# An antibody Fv against a Burkholderiales RelE/ParE family toxin

The binder covered an acid-rich surface of this type II toxin-antitoxin system toxin, where charged loops flanked strands bearing small and hydrophobic side chains. All structures and binding effects were computed, and none was measured.

Target sequence: MRRFAVSVLPEAEADIREAFLWYRERSPLAADGFRSEVSEAIDDLAESAGVWPRDEDDVYRRVLRRFPYTIHYELAESVVNVLAVAHHSRRPGFWRDR

Starting Fv: VH: QVQLQESGPGLVAPSQSLSITCTVSGFSLTDYGVNWVRQPPGKGLEWLGMITRGGSTYYNSALKSRLSISKDNSKSQVFLKMNSLHTDDTARYYCARVIARIMEYWGQGTTVTVSS VL: DIVLTQSPASLSASVGETVTITCRASGNILTFLAWYQQKQGKSPQLLVYYAKYLVDGVPSRFSGSGSGTQYSLKINSLQPDDFGSYYCQHSRGRPYTFGGGTKLEIK

Predicted starting complex, target first:
């Protein structure tokens, strides 16, 4: 069984909270669903981080199934470092400057 | 078995150009980027630049007007070129494999002396 | 460009002592900091990445810490093999830069 340590940057935690609050104001059911899927997807990276697509800067992306969000992360040795949880309408790569 | 090996001219005259080749094995340049780092005798490490697995290049701000990095994926080679050499460019030059900002595998380095 | 200031520039210590090397960044580097060890005549070796994670095989007496602009490498119970030079390096964004180095010598 392969496991990675999972670290989530404070900015990525803020991304998740912002998205959750946006959904909660519109649909509490969608907000719960979003939180559940993001949490499960991040936890799953502890075992499957290396299987998802990565760009030329070695940033991986995992697209959520039910929500228009992508988890952007790095995989270095045995650590997953989650950089952003981004709505698909955001400028590509915005997390690099923040 | 990951390996990187630098090959350079050894001795070069001032005002001339430096060309160093980094030959890699045990991995593909389509999967990993490569950094260039130098170290003058008795001094610290200086990052020169990199080429990503996709071919994008980035350079040290103070040196970028004199530096060029390129690669040939099919030959497993990365090239560093530096123009307008000064004696201060005397150093050991390293290439290192990079993934996710990490330079775990380094070549042994090649010494370049810039002297008349 | 982010400048890294390492201190001390040199340090003498005895086997068994605990030492701390610091690295201060001119701007927030968000824990994108690595530590390298370089023995005389050898290539640098990565010890620590993302400020605190040890490369596999690095002894647990090494530890990295810090956030924002302040970072440290601590070496508990120095061993003879630990003497050499240490460099911090940020990778927040390009260009990357190295600190000036710390030479750790046996007393």
């Amino acid at each position: 069984m392969r496991r990675f340590a999972v670290s989530v940057l404070p900015e990525a935690e803020a991304d998740i909270r912002e998205a959750f609050l946006w959904y909660r104001e519109r649909s509490p059911l969608a907000a719960d669903g979003f939180r559940s899927e993001v949490s499960e997807a991040i936890d799953d990276l502890a075992e499957s981080a290396g299987v998802w697509p990565r760009d030329e800067d070695d940033v991986y992306r995992r697209v959520l199934r039910r929500f228009p969000y992508t988890i952007h992360y790095e995989l270095a040795e045995s650590v997953v470092n989650v950089l952003a949880v981004a709505h698909h309408s955001r400028r590509p790569g915005f997390w690099r400057d923040r | 078995q990951v390996q990187l090996q630098e090959s350079g001219p050894g001795l070069v005259a001032p005002s001339q150009s430096l060309s160093i080749t980094c030959t890699v094995s045990g991995f593909s340049l389509t999967d990993y980027g490569v950094n260039w780092v130098r170290q003058p005798p008795g001094k610290g490490l200086e990052w020169l630049g990199m080429i990503t697995r996709g071919g994008s290049t980035y350079y040290n701000s103070a040196l970028k007007s004199r530096l060029s990095i390129s690669k040939d994926n099919s030959k497993s080679q990365v090239f560093l070129k530096m123009n307008s050499l000064h004696t201060d460019d005397t150093a050991r030059y390293y290439c290192a494999r990079v993934i996710a900002r990490i330079m775990e595998y380094w070549g042994q380095g090649t010494t370049v002396t810039v002297s008349s | 460009d982010i400048v890294l200031t390492q201190s001390p520039a040199s340090l003498s210590a005895s086997v068994g002592e605990t030492v701390t090397i610091t690295c201060r960044a001119s701007g927030n580097i968000l824990t994108f900091l690595a530590w390298y060890q370089q023995k005389q005549g050898k290539s640098p070796q990565l010890l620590v990445y993302y400020a605190k994670y040890l490369v596999d095989g690095v002894p647990s007496r090494f530890s990295g810490s810090g956030s924002g602009t302040q970072y440290s490498l601590k070496i508990n119970s120095l061993q003879p093999d630990d003497f050499g030079s240490y460099y911090c390096q940020h990778s927040r964004g390009r260009p990357y830069t190295f600190g000036g180095g710390t030479k750790l010598e046996i007393k």

Numbering ran sequentially along each chain. Each trial was compared with the reference, the best design up to that point.

## Heavy-chain p.Asp31Tyr + light-chain p.Tyr50Val

Asp31 hydrogen-bonded through its backbone to target Arg54. Tyr50 bonded to target Glu74 and lay against Ala76, Val79 and Asn81. With these replacements, predicted affinity fell steeply, and no reliable pose emerged. Valine lacks tyrosine's reach and hydroxyl, a plausible cause.

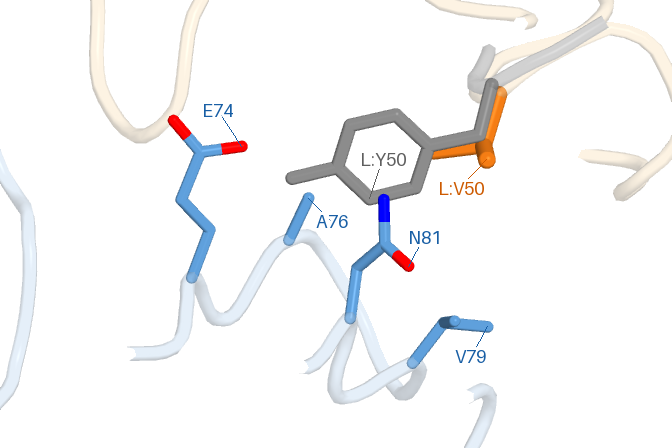
Light-chain p.Tyr50Val near target Glu74, Ala76, Val79 and Asn81, with the old side chain gray, the new orange and the target blue. Only one of the repeated predictions is pictured each time, with dashes for its possible hydrogen bonds; the description keeps to bonds found in a majority of the models.

## Heavy-chain p.Gly54Arg + p.Val98Met

Gly54 grazed target Glu56, and Val98 grazed target Asp58. The complex was predicted to form much less readily. Its geometry was uncertain, so crowding by the longer side chains remained a guess.

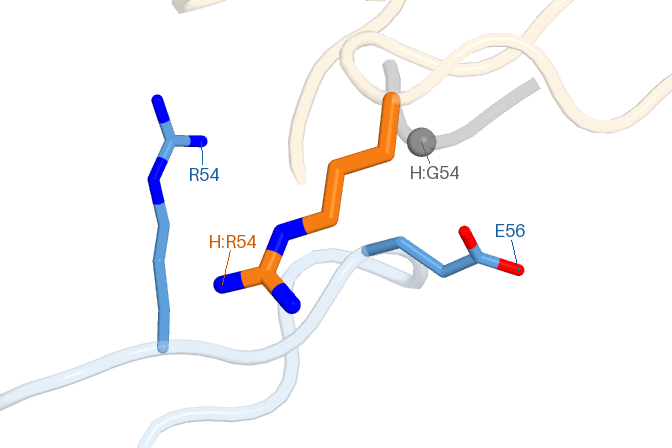
Heavy-chain p.Gly54Arg near target Arg54 and Glu56.

## Heavy-chain p.Gly55Asn + p.Arg101Tyr

Gly55 skimmed target Glu56, while Arg101 formed a salt bridge with target Glu74. Following these replacements, the target was predicted to be bound far worse, in no dependable orientation. Losing the positive charge may have contributed.

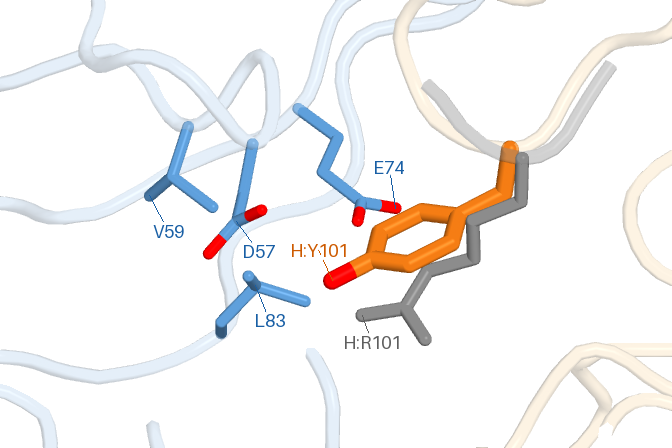
Heavy-chain p.Arg101Tyr, overlaid on the earlier pose, near target Asp57, Val59, Glu74 and Leu83.

## Heavy-chain p.Arg101Asn + light-chain p.Leu54Lys

Arg101 paired with target Glu74, whereas Leu54 had no consistent contact. Predicted affinity dropped sharply, and the pose was unresolved. Short, neutral asparagine probably could not replace the charge pair.

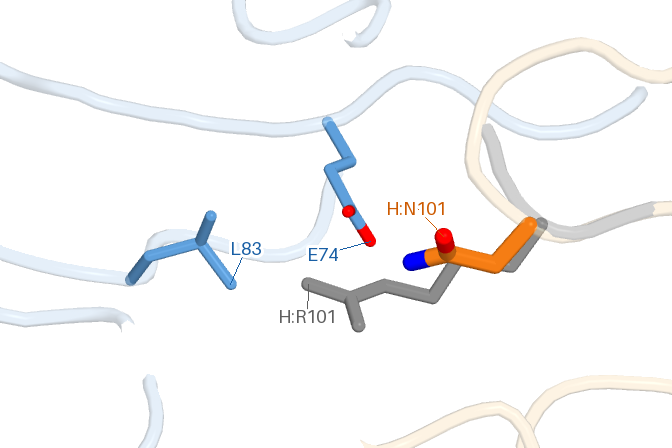
Heavy-chain p.Arg101Asn, overlaid on the earlier pose, near target Glu74 and Leu83.

## Light-chain p.Thr31Phe + p.Phe32Tyr

Thr31 brushed target Leu9, and Phe32 rested on target Leu9 and Leu83. The modelled complex formed far less readily, with no trustworthy pose. Extra bulk or a hydroxyl may have disturbed this hydrophobic patch.

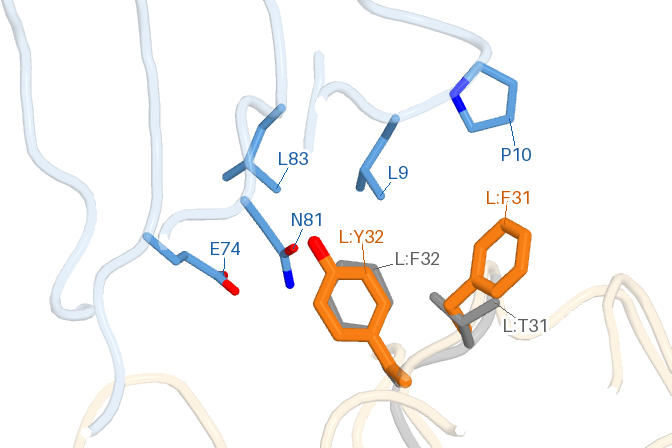
Light-chain p.Thr31Phe + p.Phe32Tyr near target Leu9, Pro10 and Leu83.

## Light-chain p.Phe32Tyr + p.Tyr53Trp

Phe32 covered the same target leucines, and Tyr53 lay on target Val79. The target was predicted to be bound worse than by the reference. Trp53 reached target Ala5 as well as Val79. Tyr32 left the leucines and bonded to target Glu74, while light-chain Tyr50 lost its own bond there, suggesting competition between the hydroxyls.

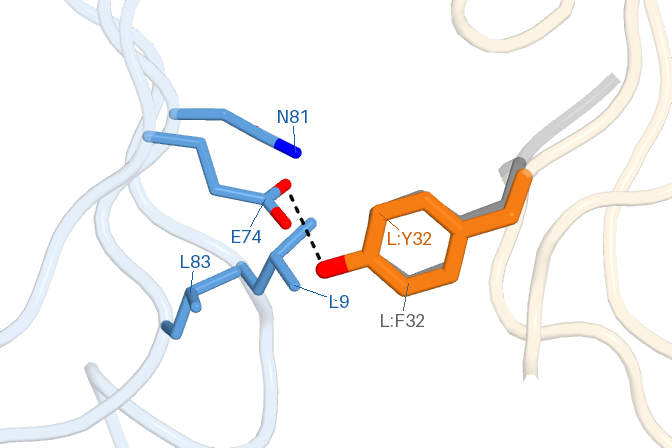
Light-chain p.Phe32Tyr near target Leu9, Glu74 and Leu83.

## Heavy-chain p.Arg101Phe + light-chain p.Asp56Ser

Arg101 bridged to target Glu74, and Asp56 sat near the like-charged target Glu77. Predicted affinity plunged, leaving no credible pose. Three neutral replacements of Arg101 had now fared alike, implicating its charge, although each had a partner replacement.

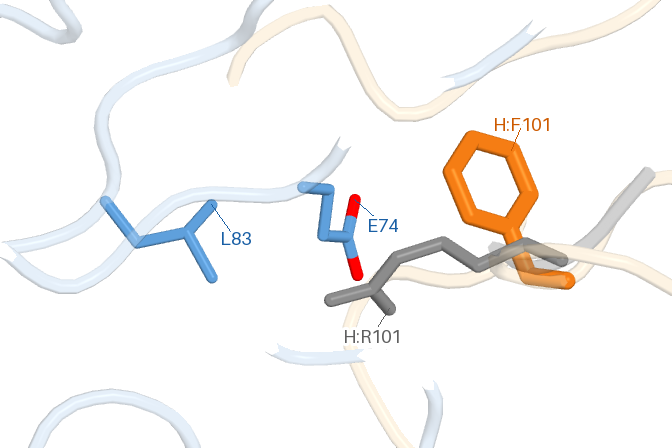
Heavy-chain p.Arg101Phe near target Glu74 and Leu83.

## Heavy-chain p.Ile99Asn + light-chain p.Thr31Val

Ile99 pressed against target Asp58, and Thr31 grazed target Leu9. The complex was predicted to form much more readily, and this design became the reference. Asn99 hydrogen-bonded to the backbone of target Leu75, Val31 remained peripheral, and light-chain Asp56 no longer sat close to target Glu77. An amide plausibly suited these polar surroundings better than a hydrocarbon, but neither replacement was tested alone.

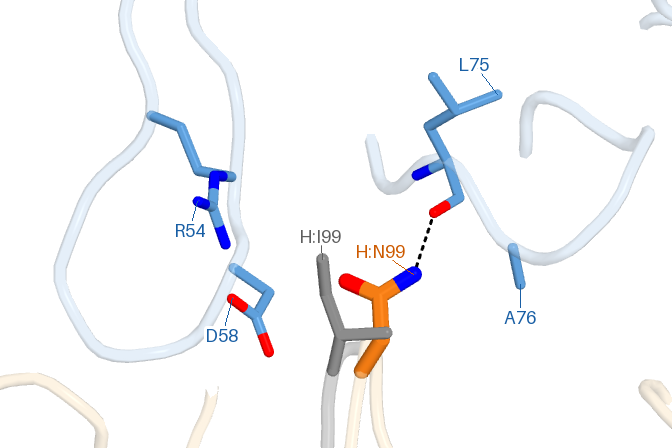
Heavy-chain p.Ile99Asn near target Arg54, Asp58, Leu75 and Ala76.

## Light-chain p.Tyr49Asn + p.Tyr50Trp

Framework Tyr49 covered target Ala76, Glu77 and Val79 and bonded to Ser78; Tyr50 bonded to target Glu74. The target was predicted to be bound far worse. Asn49 only brushed Ala76, and Trp50 kept the packing without the hydrogen bond. Both losses probably mattered.

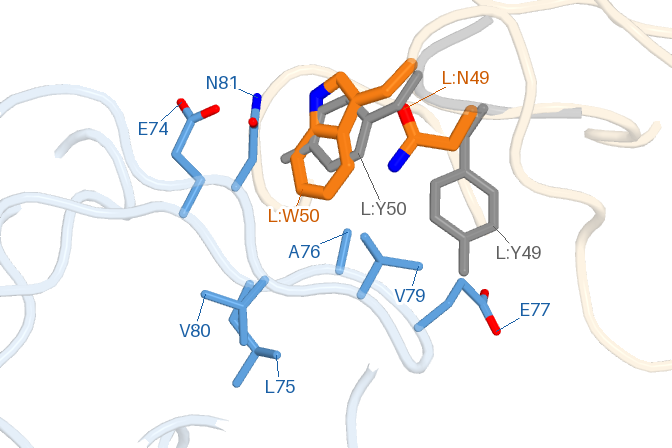
Light-chain p.Tyr49Asn + p.Tyr50Trp near target Glu74, Ala76, Glu77 and Val79.

## Heavy-chain p.Asn99Arg + p.Glu104Arg

Asn99 bonded to the target Leu75 backbone, and Glu104 faced the like-charged target Glu77. Predicted affinity was roughly preserved, and the reference stayed. Arg104 formed a salt bridge with Glu77. Arg99 traded the Leu75 bond for one to target Tyr60 and packed against Asp58, but approached the positive target Arg54. Gains and losses may have cancelled.

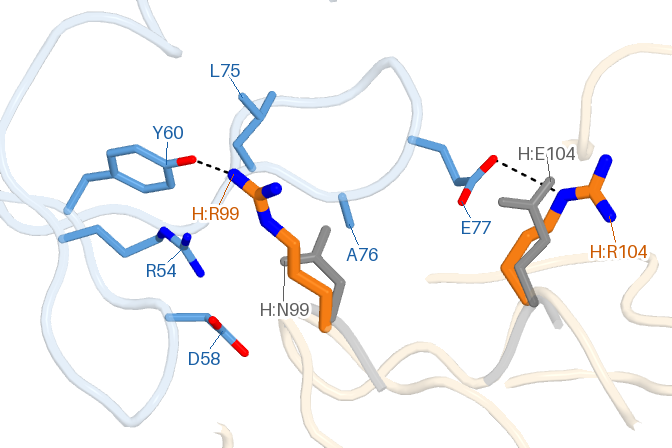
Heavy-chain p.Asn99Arg + p.Glu104Arg near target Arg54, Tyr60, Leu75 and Glu77.

## Light-chain p.Tyr50Phe + p.Val55Ile

Tyr50 offered its hydroxyl to target Glu74, and Val55 skimmed target Glu77. The complex was predicted to form less readily. Ile55 packed against Glu77, and Phe50 retained the ring contacts but could not bond to Glu74. Heavy-chain Asn99 also lost its bond. These losses apparently outweighed a new salt bridge between heavy-chain Arg53 and target Asp58.

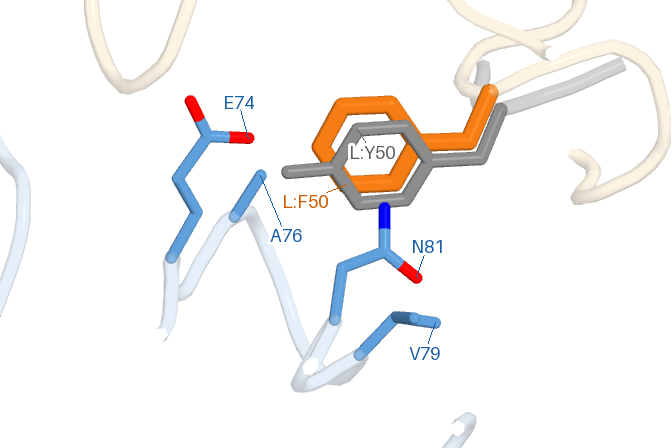
Light-chain p.Tyr50Phe near target Glu74, Ala76, Val79 and Asn81.

## Heavy-chain p.Thr52Ser + p.Arg53Asn

Thr52 bonded to target Glu56, and Arg53 to the backbone of target Arg54 and Asp55. The target was predicted to be bound much worse. Both residues lost those bonds, as did heavy-chain Ser56 with Glu56. New polar contacts arose elsewhere but apparently could not replace this network.

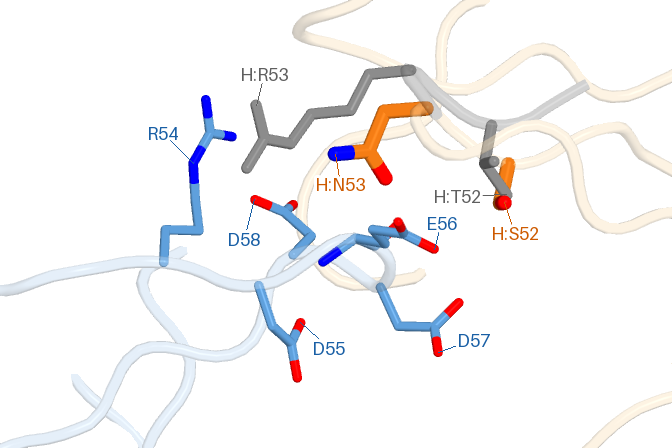
Heavy-chain p.Thr52Ser + p.Arg53Asn near target Arg54, Asp55 and Glu56.

## Heavy-chain p.Asp31Tyr + light-chain p.Leu30Tyr

Asp31 made its backbone bond to target Arg54, while Leu30 grazed target Leu9 and Glu11. Predicted affinity held about level, leaving the reference unchanged. Tyr31 kept the bond and packed against Arg54, and Tyr30 lay on Glu11, without evident benefit. This tolerance pointed to light-chain p.Tyr50Val as the likelier problem in the first trial.

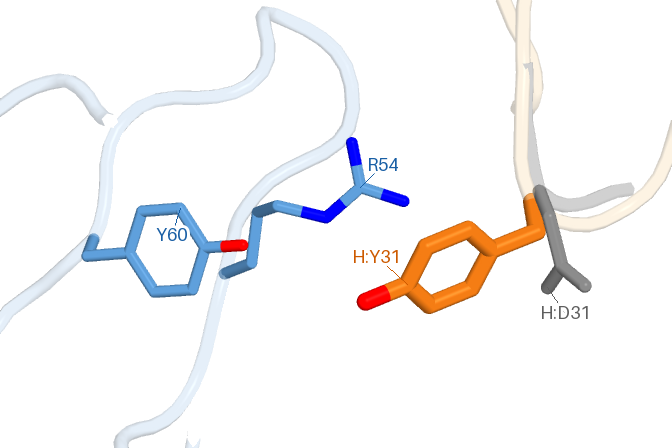
Heavy-chain p.Asp31Tyr near target Arg54 and Tyr60.

## Heavy-chain p.Asp31Val + p.Asn99Ser

Asp31 bonded to target Arg54, and Asn99 to the target Leu75 backbone. The modelled complex formed less readily. Val31 preserved the backbone bond, but Ser99 made only glancing contacts, probably being too short to reach Leu75 properly.

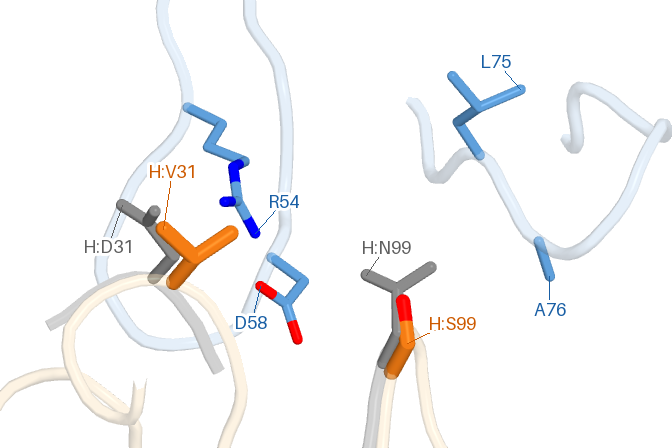
Heavy-chain p.Asp31Val + p.Asn99Ser near target Arg54, Asp58 and Leu75.

## Heavy-chain p.Ser56Phe + light-chain p.Tyr53Ile

Ser56 bonded to target Glu56, and Tyr53 rested on target Val79. The target was predicted to be bound far worse. Phe56 lay against the carboxylate without bonding, and Ile53 scarcely reached Val79. Either loss could have been responsible, despite polar contacts gained elsewhere.

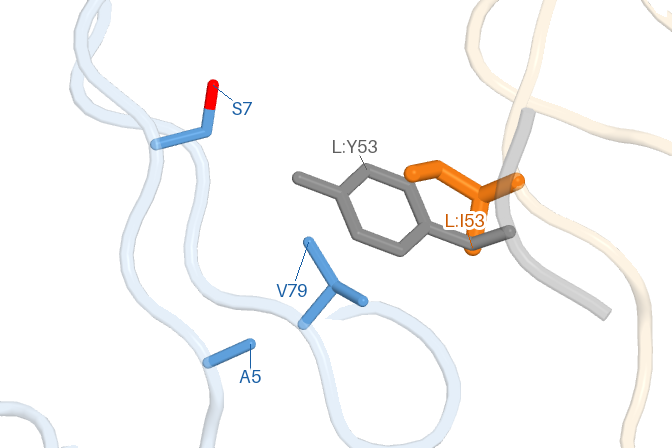
Light-chain p.Tyr53Ile near target Ala5, Ser7 and Val79.

## Heavy-chain p.Asp31Ser + light-chain p.Tyr50Phe

Asp31 contacted target Arg54, and Tyr50 bonded to target Glu74. Predicted affinity slipped below that of the reference. Ser31 kept the backbone bond and Phe50 the ring contacts, but heavy-chain Ala100 lost its packing on Glu74. Both Phe50 designs had fallen behind, suggesting that the hydroxyl mattered.

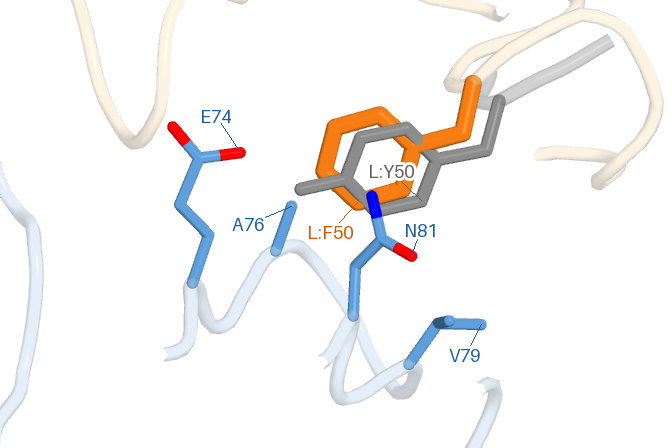
Light-chain p.Tyr50Phe near target Glu74, Ala76, Val79 and Asn81.

## Heavy-chain p.Glu104Arg + light-chain p.Leu30Ser

Glu104 lay near target Glu77, and Leu30 brushed target Leu9 and Glu11. The complex was predicted to form more readily, and this design became the reference. Ser30 stayed marginal, while Arg104 formed a salt bridge with Glu77, this time with Asn99 retained. Turning repulsion into attraction was the likely reason, though Ser30 could have contributed.

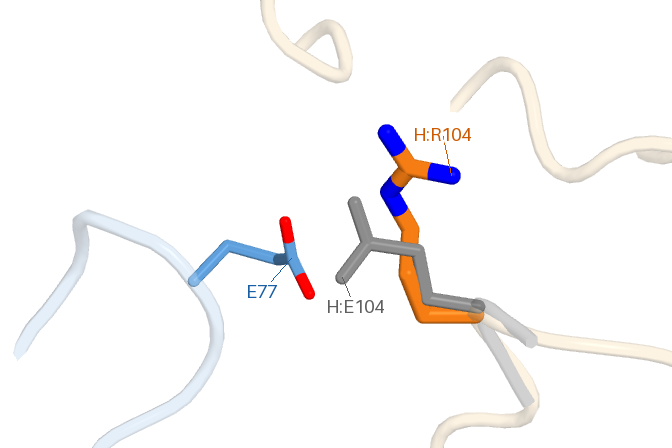
Heavy-chain p.Glu104Arg near target Glu77.

## Heavy-chain p.Gly54Asn + light-chain p.Tyr49Arg

Gly54 grazed target Glu56, and Tyr49 spanned target Ala76 through Val79. The target was predicted to be bound much worse. Asn54 packed against Glu56. Arg49 bonded to the Glu77 backbone but gave up Ala76 and Ser78, and heavy-chain Asn99 lost its bond. As with Asn49, removing the ring may have loosened neighbouring contacts.

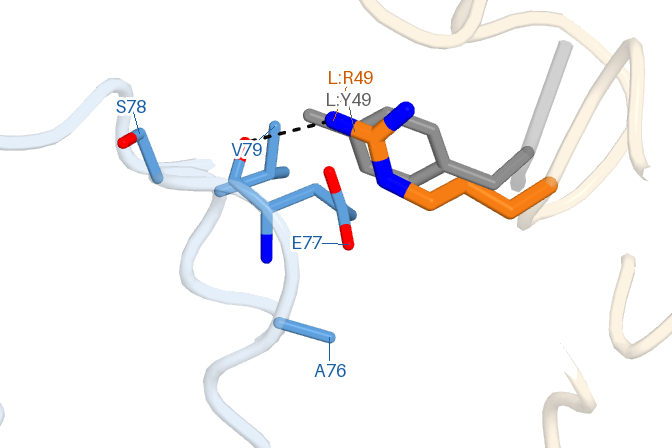
Light-chain p.Tyr49Arg near target Ala76, Glu77, Ser78 and Val79.

## The final design

The best design carried heavy-chain p.Ile99Asn + p.Glu104Arg and light-chain p.Leu30Ser + p.Thr31Val. It had a confidently modelled interface and was predicted to bind far better than the starting Fv.

Final Fv: VH: QVQLQESGPGLVAPSQSLSITCTVSGFSLTDYGVNWVRQPPGKGLEWLGMITRGGSTYYNSALKSRLSISKDNSKSQVFLKMNSLHTDDTARYYCARVNARIMRYWGQGTTVTVSS VL: DIVLTQSPASLSASVGETVTITCRASGNISVFLAWYQQKQGKSPQLLVYYAKYLVDGVPSRFSGSGSGTQYSLKINSLQPDDFGSYYCQHSRGRPYTFGGGTKLEIK

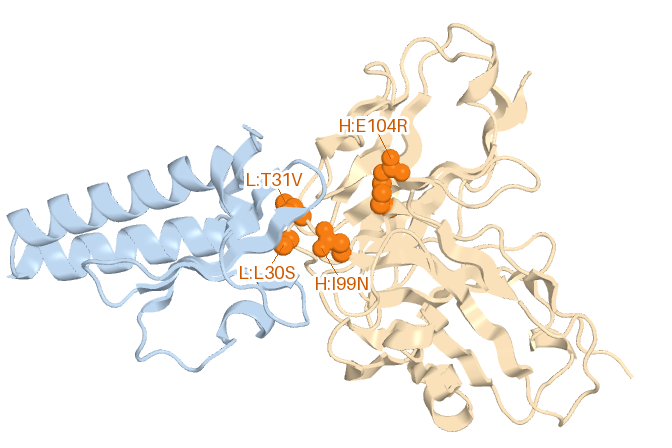
The final complex, with the target pale blue, the binder pale orange and the changed side chains as orange spheres.

## What the predictions favored

With every replacement tested in a pair, these preferences remained inferences. The predictions favored arginines at heavy-chain 101 and 104, opposite target Glu74 and Glu77, and asparagine at heavy-chain 99 for the target Leu75 backbone. Heavy-chain Thr52, Arg53 and Ser56 supplied hydrogen bonds to the target loop from Arg54 to Glu56, while light-chain Arg94, never varied, paired with target Asp57.

On the light chain, the predictions favored tyrosines at 49, 50 and 53 over the target stretch from Glu74 to Asn81, and phenylalanine at 32 on target Leu9 and Leu83. Heavy-chain 31 and light-chain 30 appeared more tolerant. The changes to avoid were neutralizing heavy-chain Arg101, enlarging heavy-chain Gly54 or Gly55, removing the light-chain Tyr49 ring or Tyr50 hydroxyl, and adding a hydroxyl to light-chain Phe32.